Tuning a nanobody against the flagellar protein FlgN

The target is FlgN from Planococcaceae, possibly a single domain of it: MSEQGTTMLHYMSELLDVAQKKQQAIVNREVTELDLLNKQEITLLKQLSQFERQSLTEVSEDVGSELVRYQLALREQLKVNEELLRDALQFTQHMLSQLTEQNDSPGYQPRQAQVQSRPMAFDHKA

The starting nanobody, numbered sequentially along its chain: QVQLQESGGGLVQAGGSLRLSCAASGNPIGFLGSGWYRQAPGKEREFVAAIFILGDTDYADSVKGRFTISRDNAKNTVYLQMNSLKPEDTAVYYCASNSGGYWGQGTQVTVSS

The predicted pose of the binder on its target:
């Protein structure tokens, strides 16, 4: 196994690990941790890009199979993370619309300006 | 295992243009660097162009300013736009990827004078 292939596997493994941790941060609404993880992700992507420029070559069949596996896992993890963020946005918009309906007919149509103070009702519908 | 599939080649007059496409059969081509190589009869395969994970590119000197590599992540496809083609661009063009794809059959580009 080439040293270059091993390095790419390492970067892909680290990117997957960060993406998995981001899922947890999104679910738990840990905004500060999510910001840290985003910075780690960008750093890894820059390092991988610099490495690829030095070593774009045909990889061995074994290394190539592992890289495909990591990329499929990462793609799926990123898709999960995107859906979680979208769902969180839709829920927030729903809660804000309920707050504007409580303020029956203000003279101006309020935008999504505030969060409801009772957070326990996260049931929602489209 | 992923088979890369090149398309878009053909016969074209000198000065003309072609656009090559590379896609993985049934799977994404991936996030990792991808590129194009070419092989003319009796010559070794040579590097043409590459695009890397952050979208930065590299080109062989012989094609700079004439060829443009690009990637559509939504379609999992890498493209090579070839302008101002010359007879010396005649070759079989192969897609390559750090995403673990294997060369396909390539796509023939023939530039007549």

Every structure and binding outcome here is predicted by computation, not measured.

1. What does I53L/L54F do in CDR2? Result: the variant is expected to be a much weaker binder than its parent, the starting design. The original Ile53 and Leu54 together cover the target's Leu45, Lys46, Leu48, Ser49 and Glu52. The variant has no reliable pose, so a poor fit for the bulkier pair is only a guess.

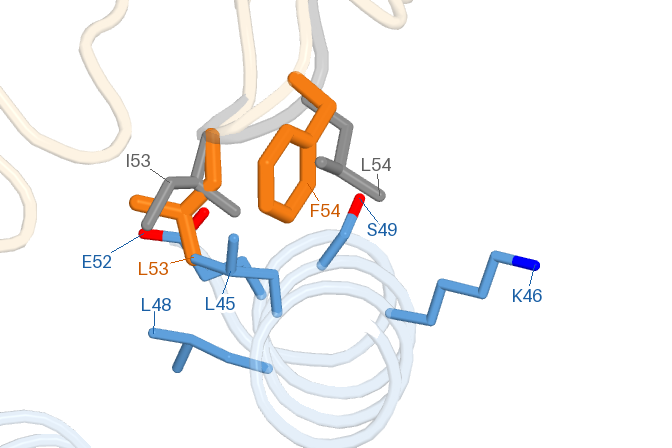
I53L/L54F overlaid on the parent's pose by target Leu45, Lys46 and Ser49, with old side chains gray, new ones orange and target residues blue. Dashes in these pictures mark polar contacts in a single prediction; only those that persist from model to model count as bonds in the text.

2. How does N27T/D56E fare? Result: it ranks higher and becomes the parent. In CDR1, Thr27 rests against the target's Val68, whereas Asn27 has no lasting contact. In CDR2, Glu56 keeps the hydrogen bond to target Ser49 and lies along target Arg53 in place of the salt bridge. Threonine's methyl group plausibly suits a valine neighbor, but either edit could be responsible.

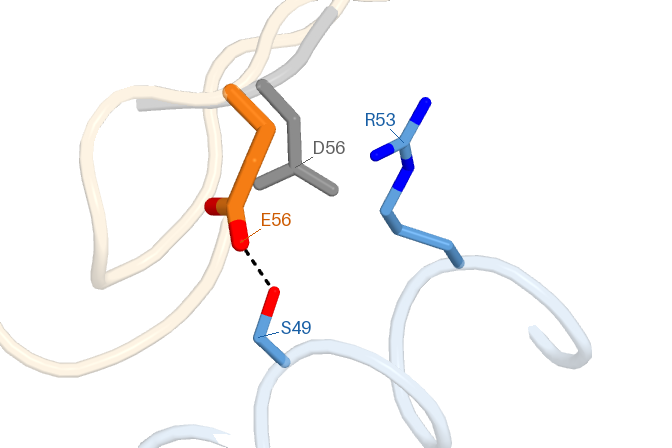
D56E beside the target's Ser49 and Arg53.

3. What about F52M/D58S, both in CDR2? Result: the pair is expected to hurt. Met52 still meets the target's Glu52 and Arg53 but misses Leu56, which the phenylalanine ring reaches. Ser58 gives up Asp58's salt bridge to target Arg53 and finds no replacement. Thinner coverage of this helix face may be the cost.

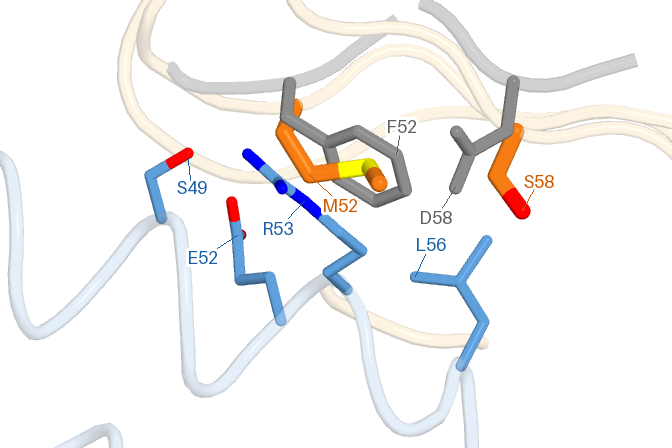
F52M/D58S near the target's Glu52, Arg53 and Leu56.

4. What comes of F31I/N98I? Result: this is expected to be a stronger binder, and both edits carry forward. Ile31 in CDR1 retains the target's Gln71, Leu74 and Arg75 while trading Leu78 for Met12. Ile98 in CDR3 cannot keep asparagine's hydrogen bond to target Glu52, but the binder's Ser99 picks one up. Which edit matters more is unclear.

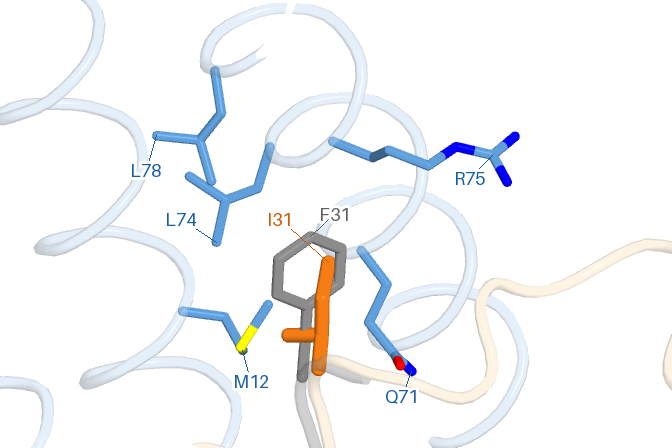
F31I among the target's Met12, Gln71, Leu74, Arg75 and Leu78.

5. How does L32F/E56V compare? Result: it ranks far lower. The parent's Leu32, in CDR1, nestles among the target's Met8, Met12, Leu48, Glu52, Leu67 and Gln71, a largely hydrophobic site. A ring might crowd it, and valine at 56 cannot form glutamate's hydrogen bond to target Ser49. No dependable pose emerges to test either idea.

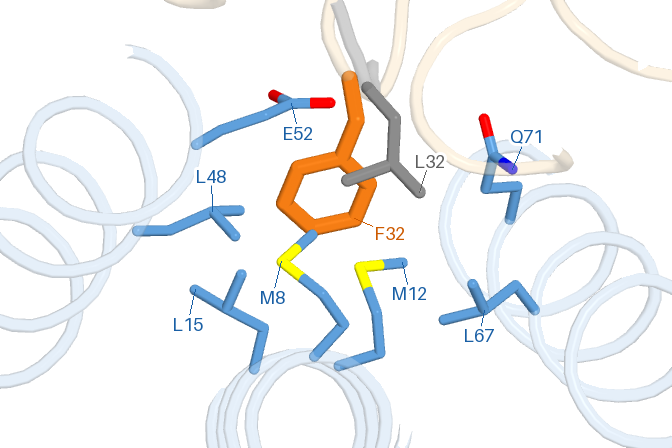
L32F overlaid on the parent's pose amid target Met8, Met12, Leu48 and Leu67.

6. What happens with G33Y/S99G? Result: the edits are expected to help, giving a new parent. Tyr33 in CDR1 keeps the backbone hydrogen bond to target Glu52, packs against Glu52 and Leu56, and hydrogen-bonds to the backbone of Thr57. Gly99 in CDR3 leaves target Glu52 and bonds through its backbone to the target's Thr57, Glu58 and Val59. The binder's framework Arg45 also gains a salt bridge to target Glu58. Losing the serine may make room for the ring and let this target loop draw close.

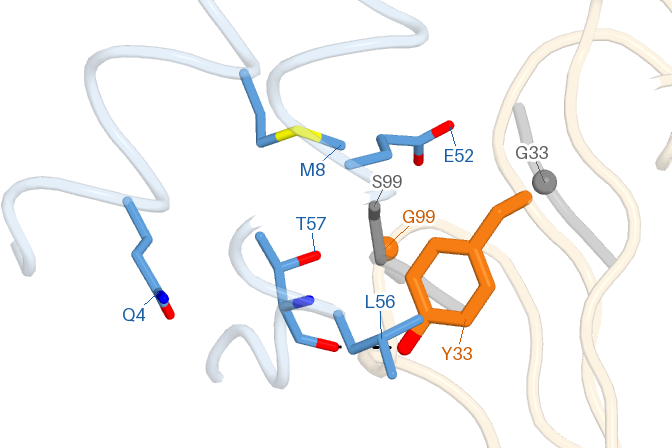
S99G/G33Y with the target's Glu52, Leu56 and Thr57.

7. Where does P28F/F52L land? Result: it ranks far below the parent. Pro28 in CDR1 sits against the target's Gln71, Leu72 and Arg75, while the binder's Phe52 spans target Glu52, Arg53 and Leu56. The variant cannot be placed with confidence, so lost loop rigidity and a lost aromatic surface both remain possible causes.

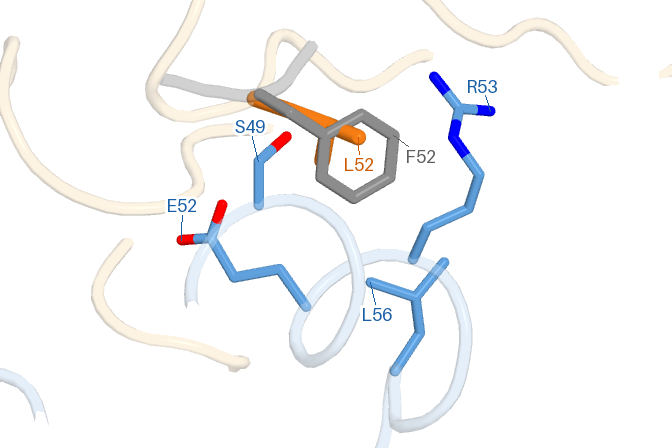
F52L near the target's Glu52, Arg53 and Leu56.

8. And P28I/I31F, both in CDR1? Result: a much weaker binder is expected. Ile28 keeps the backbone hydrogen bond to target Gln71 but packs only on Arg75, dropping Gln71 and Leu72. Phe31 adds target Leu74, yet the binder's Gly99 loses its bond to target Thr57. Proline may be holding CDR1 in a useful shape.

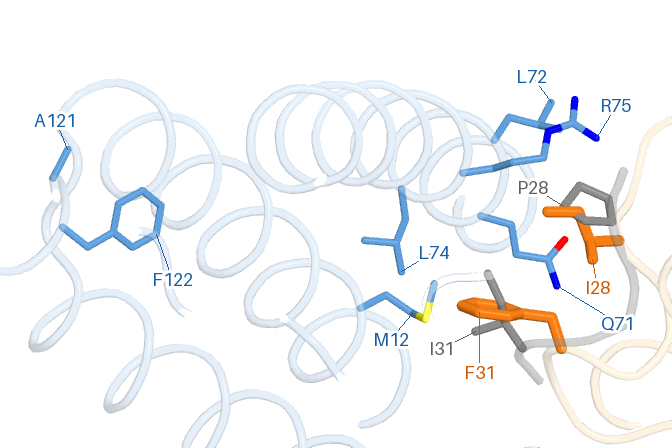
I31F/P28I by the target's Met12, Gln71, Leu72, Leu74 and Arg75.

9. What is the effect of Y33S/E56Q? Result: it is expected to hurt badly. Ser33 hydrogen-bonds to target Glu52 but is too short to reach Leu56 and Thr57. Neutral Gln56 abandons the target's Ser49 and Arg53 and merely grazes Leu45. The binder shifts, perhaps because two anchors loosen at once.

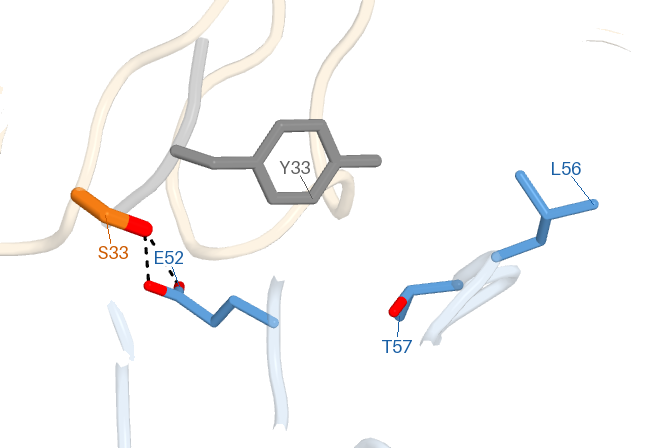
Y33S beside the target's Glu52, Leu56 and Thr57.

10. How does CDR1 take G26E/L32V? Result: the design ranks much lower. Glu26 gains a backbone hydrogen bond to target Arg75, but Val32 touches only Gln71, leaving the target's Met8, Met12, Leu48 and Leu67. Two salt bridges elsewhere also disappear. Valine is probably too short for this hydrophobic site.

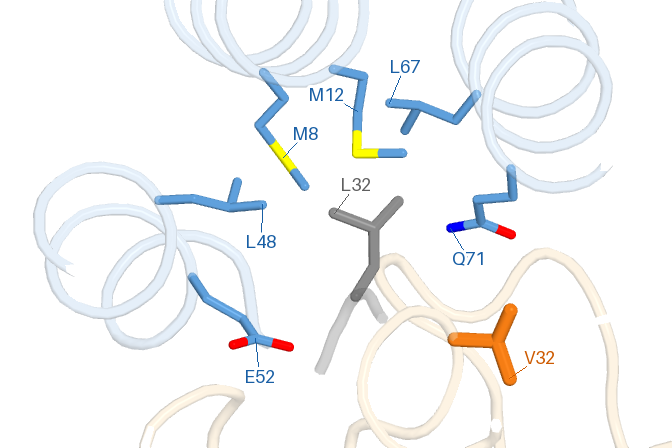
L32V with the target's Met8, Met12, Leu48, Leu67 and Gln71.

11. What does G30E/E56Y bring? Result: the variant is expected to be a far weaker binder. Glu30 in CDR1 forms a salt bridge to target Arg75 where glycine has no stable contact. Tyr56, however, loses the target's Ser49 and Arg53 and just brushes Lys46. The pose moves, and the binder's Thr27 lets go of target Val68 and Gln71. One new charge pair apparently cannot compensate.

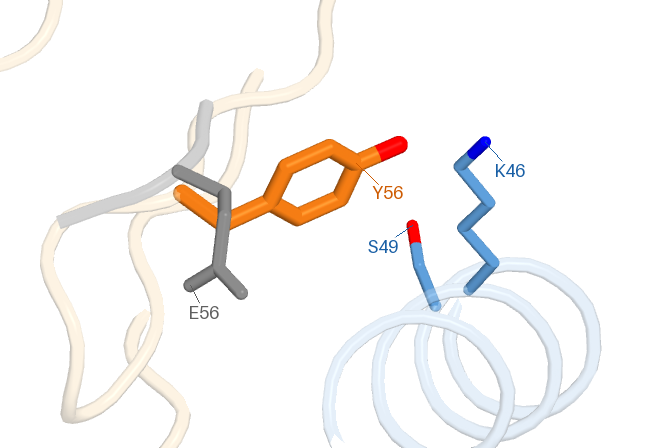
E56Y by target Lys46 and Ser49, with the parent overlaid on the new pose.

12. How about P28A/Y102G? Result: these edits are expected to hurt greatly. Alanine removes the proline ring that meets the target's Gln71, Leu72 and Arg75, and glycine removes the CDR3 tyrosine lying on target Gly64 and Val68. Both thin the packing on one helix, which may be why no trustworthy pose appears.

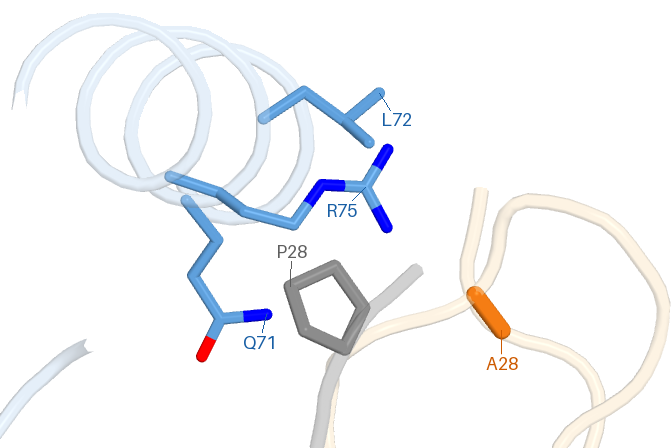
P28A overlaid on the parent's pose near target Gln71, Leu72 and Arg75.

13. What follows from I53V/D58M in CDR2? Result: it ranks higher and takes over as parent. Val53 stays on target Leu45 while releasing Phe122. Met58 exchanges the salt bridge to target Arg53 for packing on Arg53 and Leu56. Methionine can lie along arginine's hydrocarbon stem, which may suit this patch, though its contribution is not isolated.

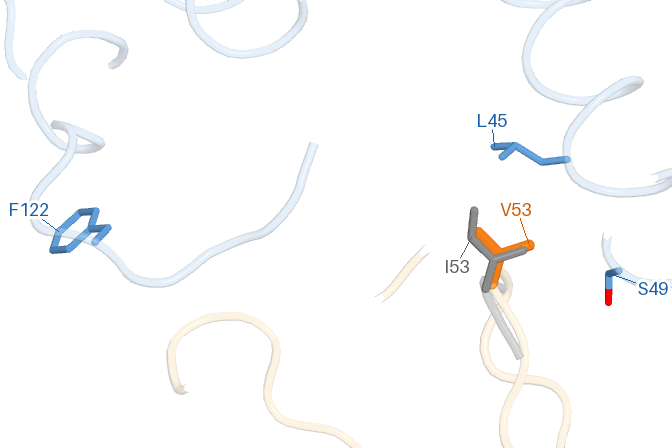
I53V near the target's Leu45, Ser49 and Phe122.

14. What if T27N/Y33G restores two starting residues? Result: the variant ranks far lower. Asn27 loses the target's Val68 and Gln71, hardly touching Arg75 instead. Gly33 retains just the backbone bond to target Glu52, and the pose shifts. This suggests that at least one of the replaced side chains steadies CDR1.

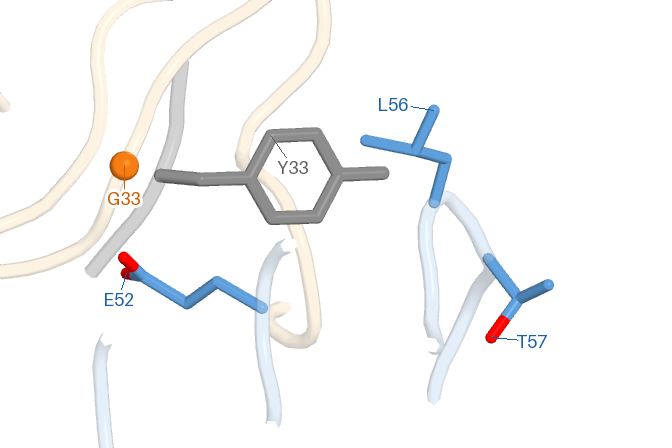
Y33G beside the target's Glu52, Leu56 and Thr57.

15. How does Y33F/G99D turn out? Result: it is expected to be a much weaker binder. Phenylalanine lacks the hydroxyl for bonding to the target's Thr57 backbone. Aspartate adds bulk and negative charge where Gly99 meets that same residue, near target Glu58. Either could disrupt the loop contact, but the pose is too uncertain to tell.

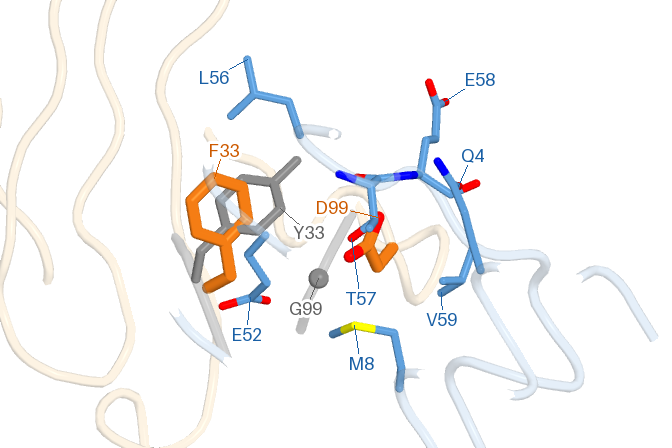
G99D/Y33F overlaid on the parent's pose by target Glu52, Thr57 and Glu58.

16. What does I31F/Y33M do to CDR1? Result: it ranks well below the parent. Ile31 fits against the target's Met12 and Leu74, and Tyr33 links target Glu52 to Leu56 and Thr57. Methionine offers neither ring nor hydroxyl, although without a credible pose the loss cannot be pinned on it.

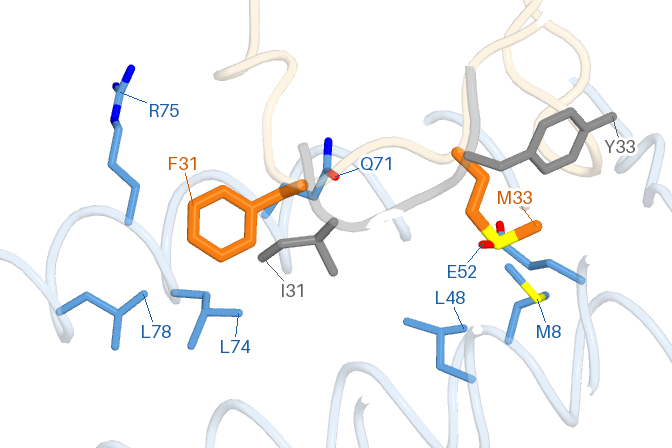
I31F/Y33M overlaid on the parent's pose near target Glu52, Gln71 and Leu74.

17. How does L32F/L54I perform? Result: a weaker binder is expected. Phe32 keeps all of leucine's target partners and adds Glu52, while Ile54 trades target Leu45 for Ser49. The binder's Glu56 loses its hydrogen bond to target Ser49 and its packing on Arg53. A ring can evidently fit at 32, so round 5's larger drop may owe something to E56V.

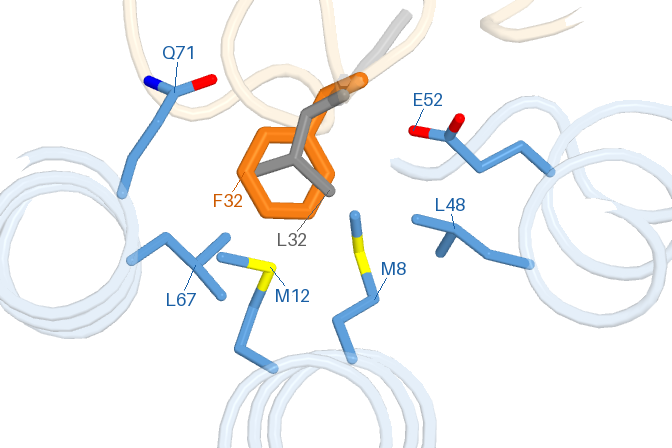
L32F among the target's Met8, Met12, Leu48, Glu52 and Leu67.

18. What does I31L/Y33M give? Result: the pair is expected to hurt severely. Leucine alters the branching that meets target Met12 and Leu74, methionine replaces the tyrosine reaching target Thr57, and no convincing pose is found. Y33M is shared with round 16, making it the likelier cause, though neither round tests it alone.

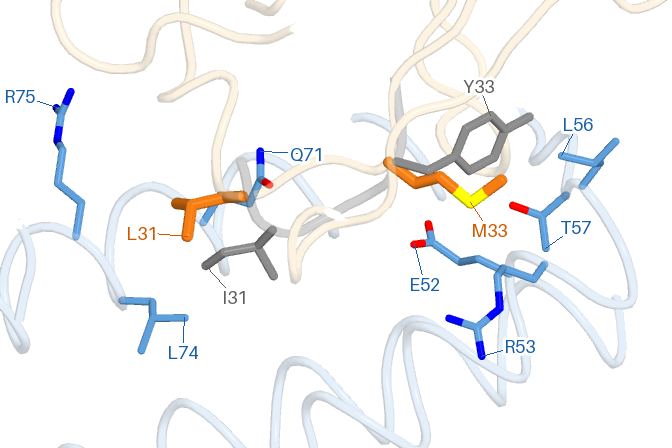
I31L/Y33M overlaid on the parent's pose by target Glu52, Leu56, Thr57 and Leu74.

The best design is that of round 13, carrying N27T/F31I/G33Y/I53V/D56E/D58M/N98I/S99G. It ranks far above the start and has a confidently predicted interface: QVQLQESGGGLVQAGGSLRLSCAASGTPIGILYSGWYRQAPGKEREFVAAIFVLGETMYADSVKGRFTISRDNAKNTVYLQMNSLKPEDTAVYYCASIGGGYWGQGTQVTVSS

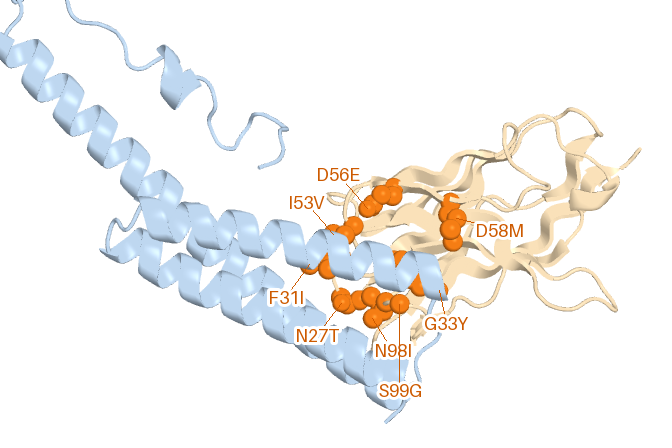
The final complex, with the target pale blue, the binder pale orange and side chains that differ from the start as orange spheres.

So what does FlgN want? Because the edits come in pairs, single-position preferences are inferences. In CDR1, the predictions favor Thr27 and Pro28 against the target helix bearing Val68, Gln71 and Arg75, with aliphatic Ile31 and Leu32 on the hydrophobic patch around target Met12. They favor tyrosine at 33 and glycine at 99 to engage the target's Thr57 loop, backed by the binder's Arg45 pairing with target Glu58.

In CDR2, they favor aromatic Phe52 and flexible Met58 over target Arg53 and Leu56, aliphatic Val53 and Leu54 on target Leu45, and acidic Glu56 for target Ser49 and Arg53. In CDR3, Ile98 and Tyr102 cover target Val68.

The predictions argue against replacing Pro28 or Tyr33, resizing Leu32, removing the acid at 56, or stripping the rings from 52 and 102. Every variant that does so ranks lower, even when it gains a contact elsewhere.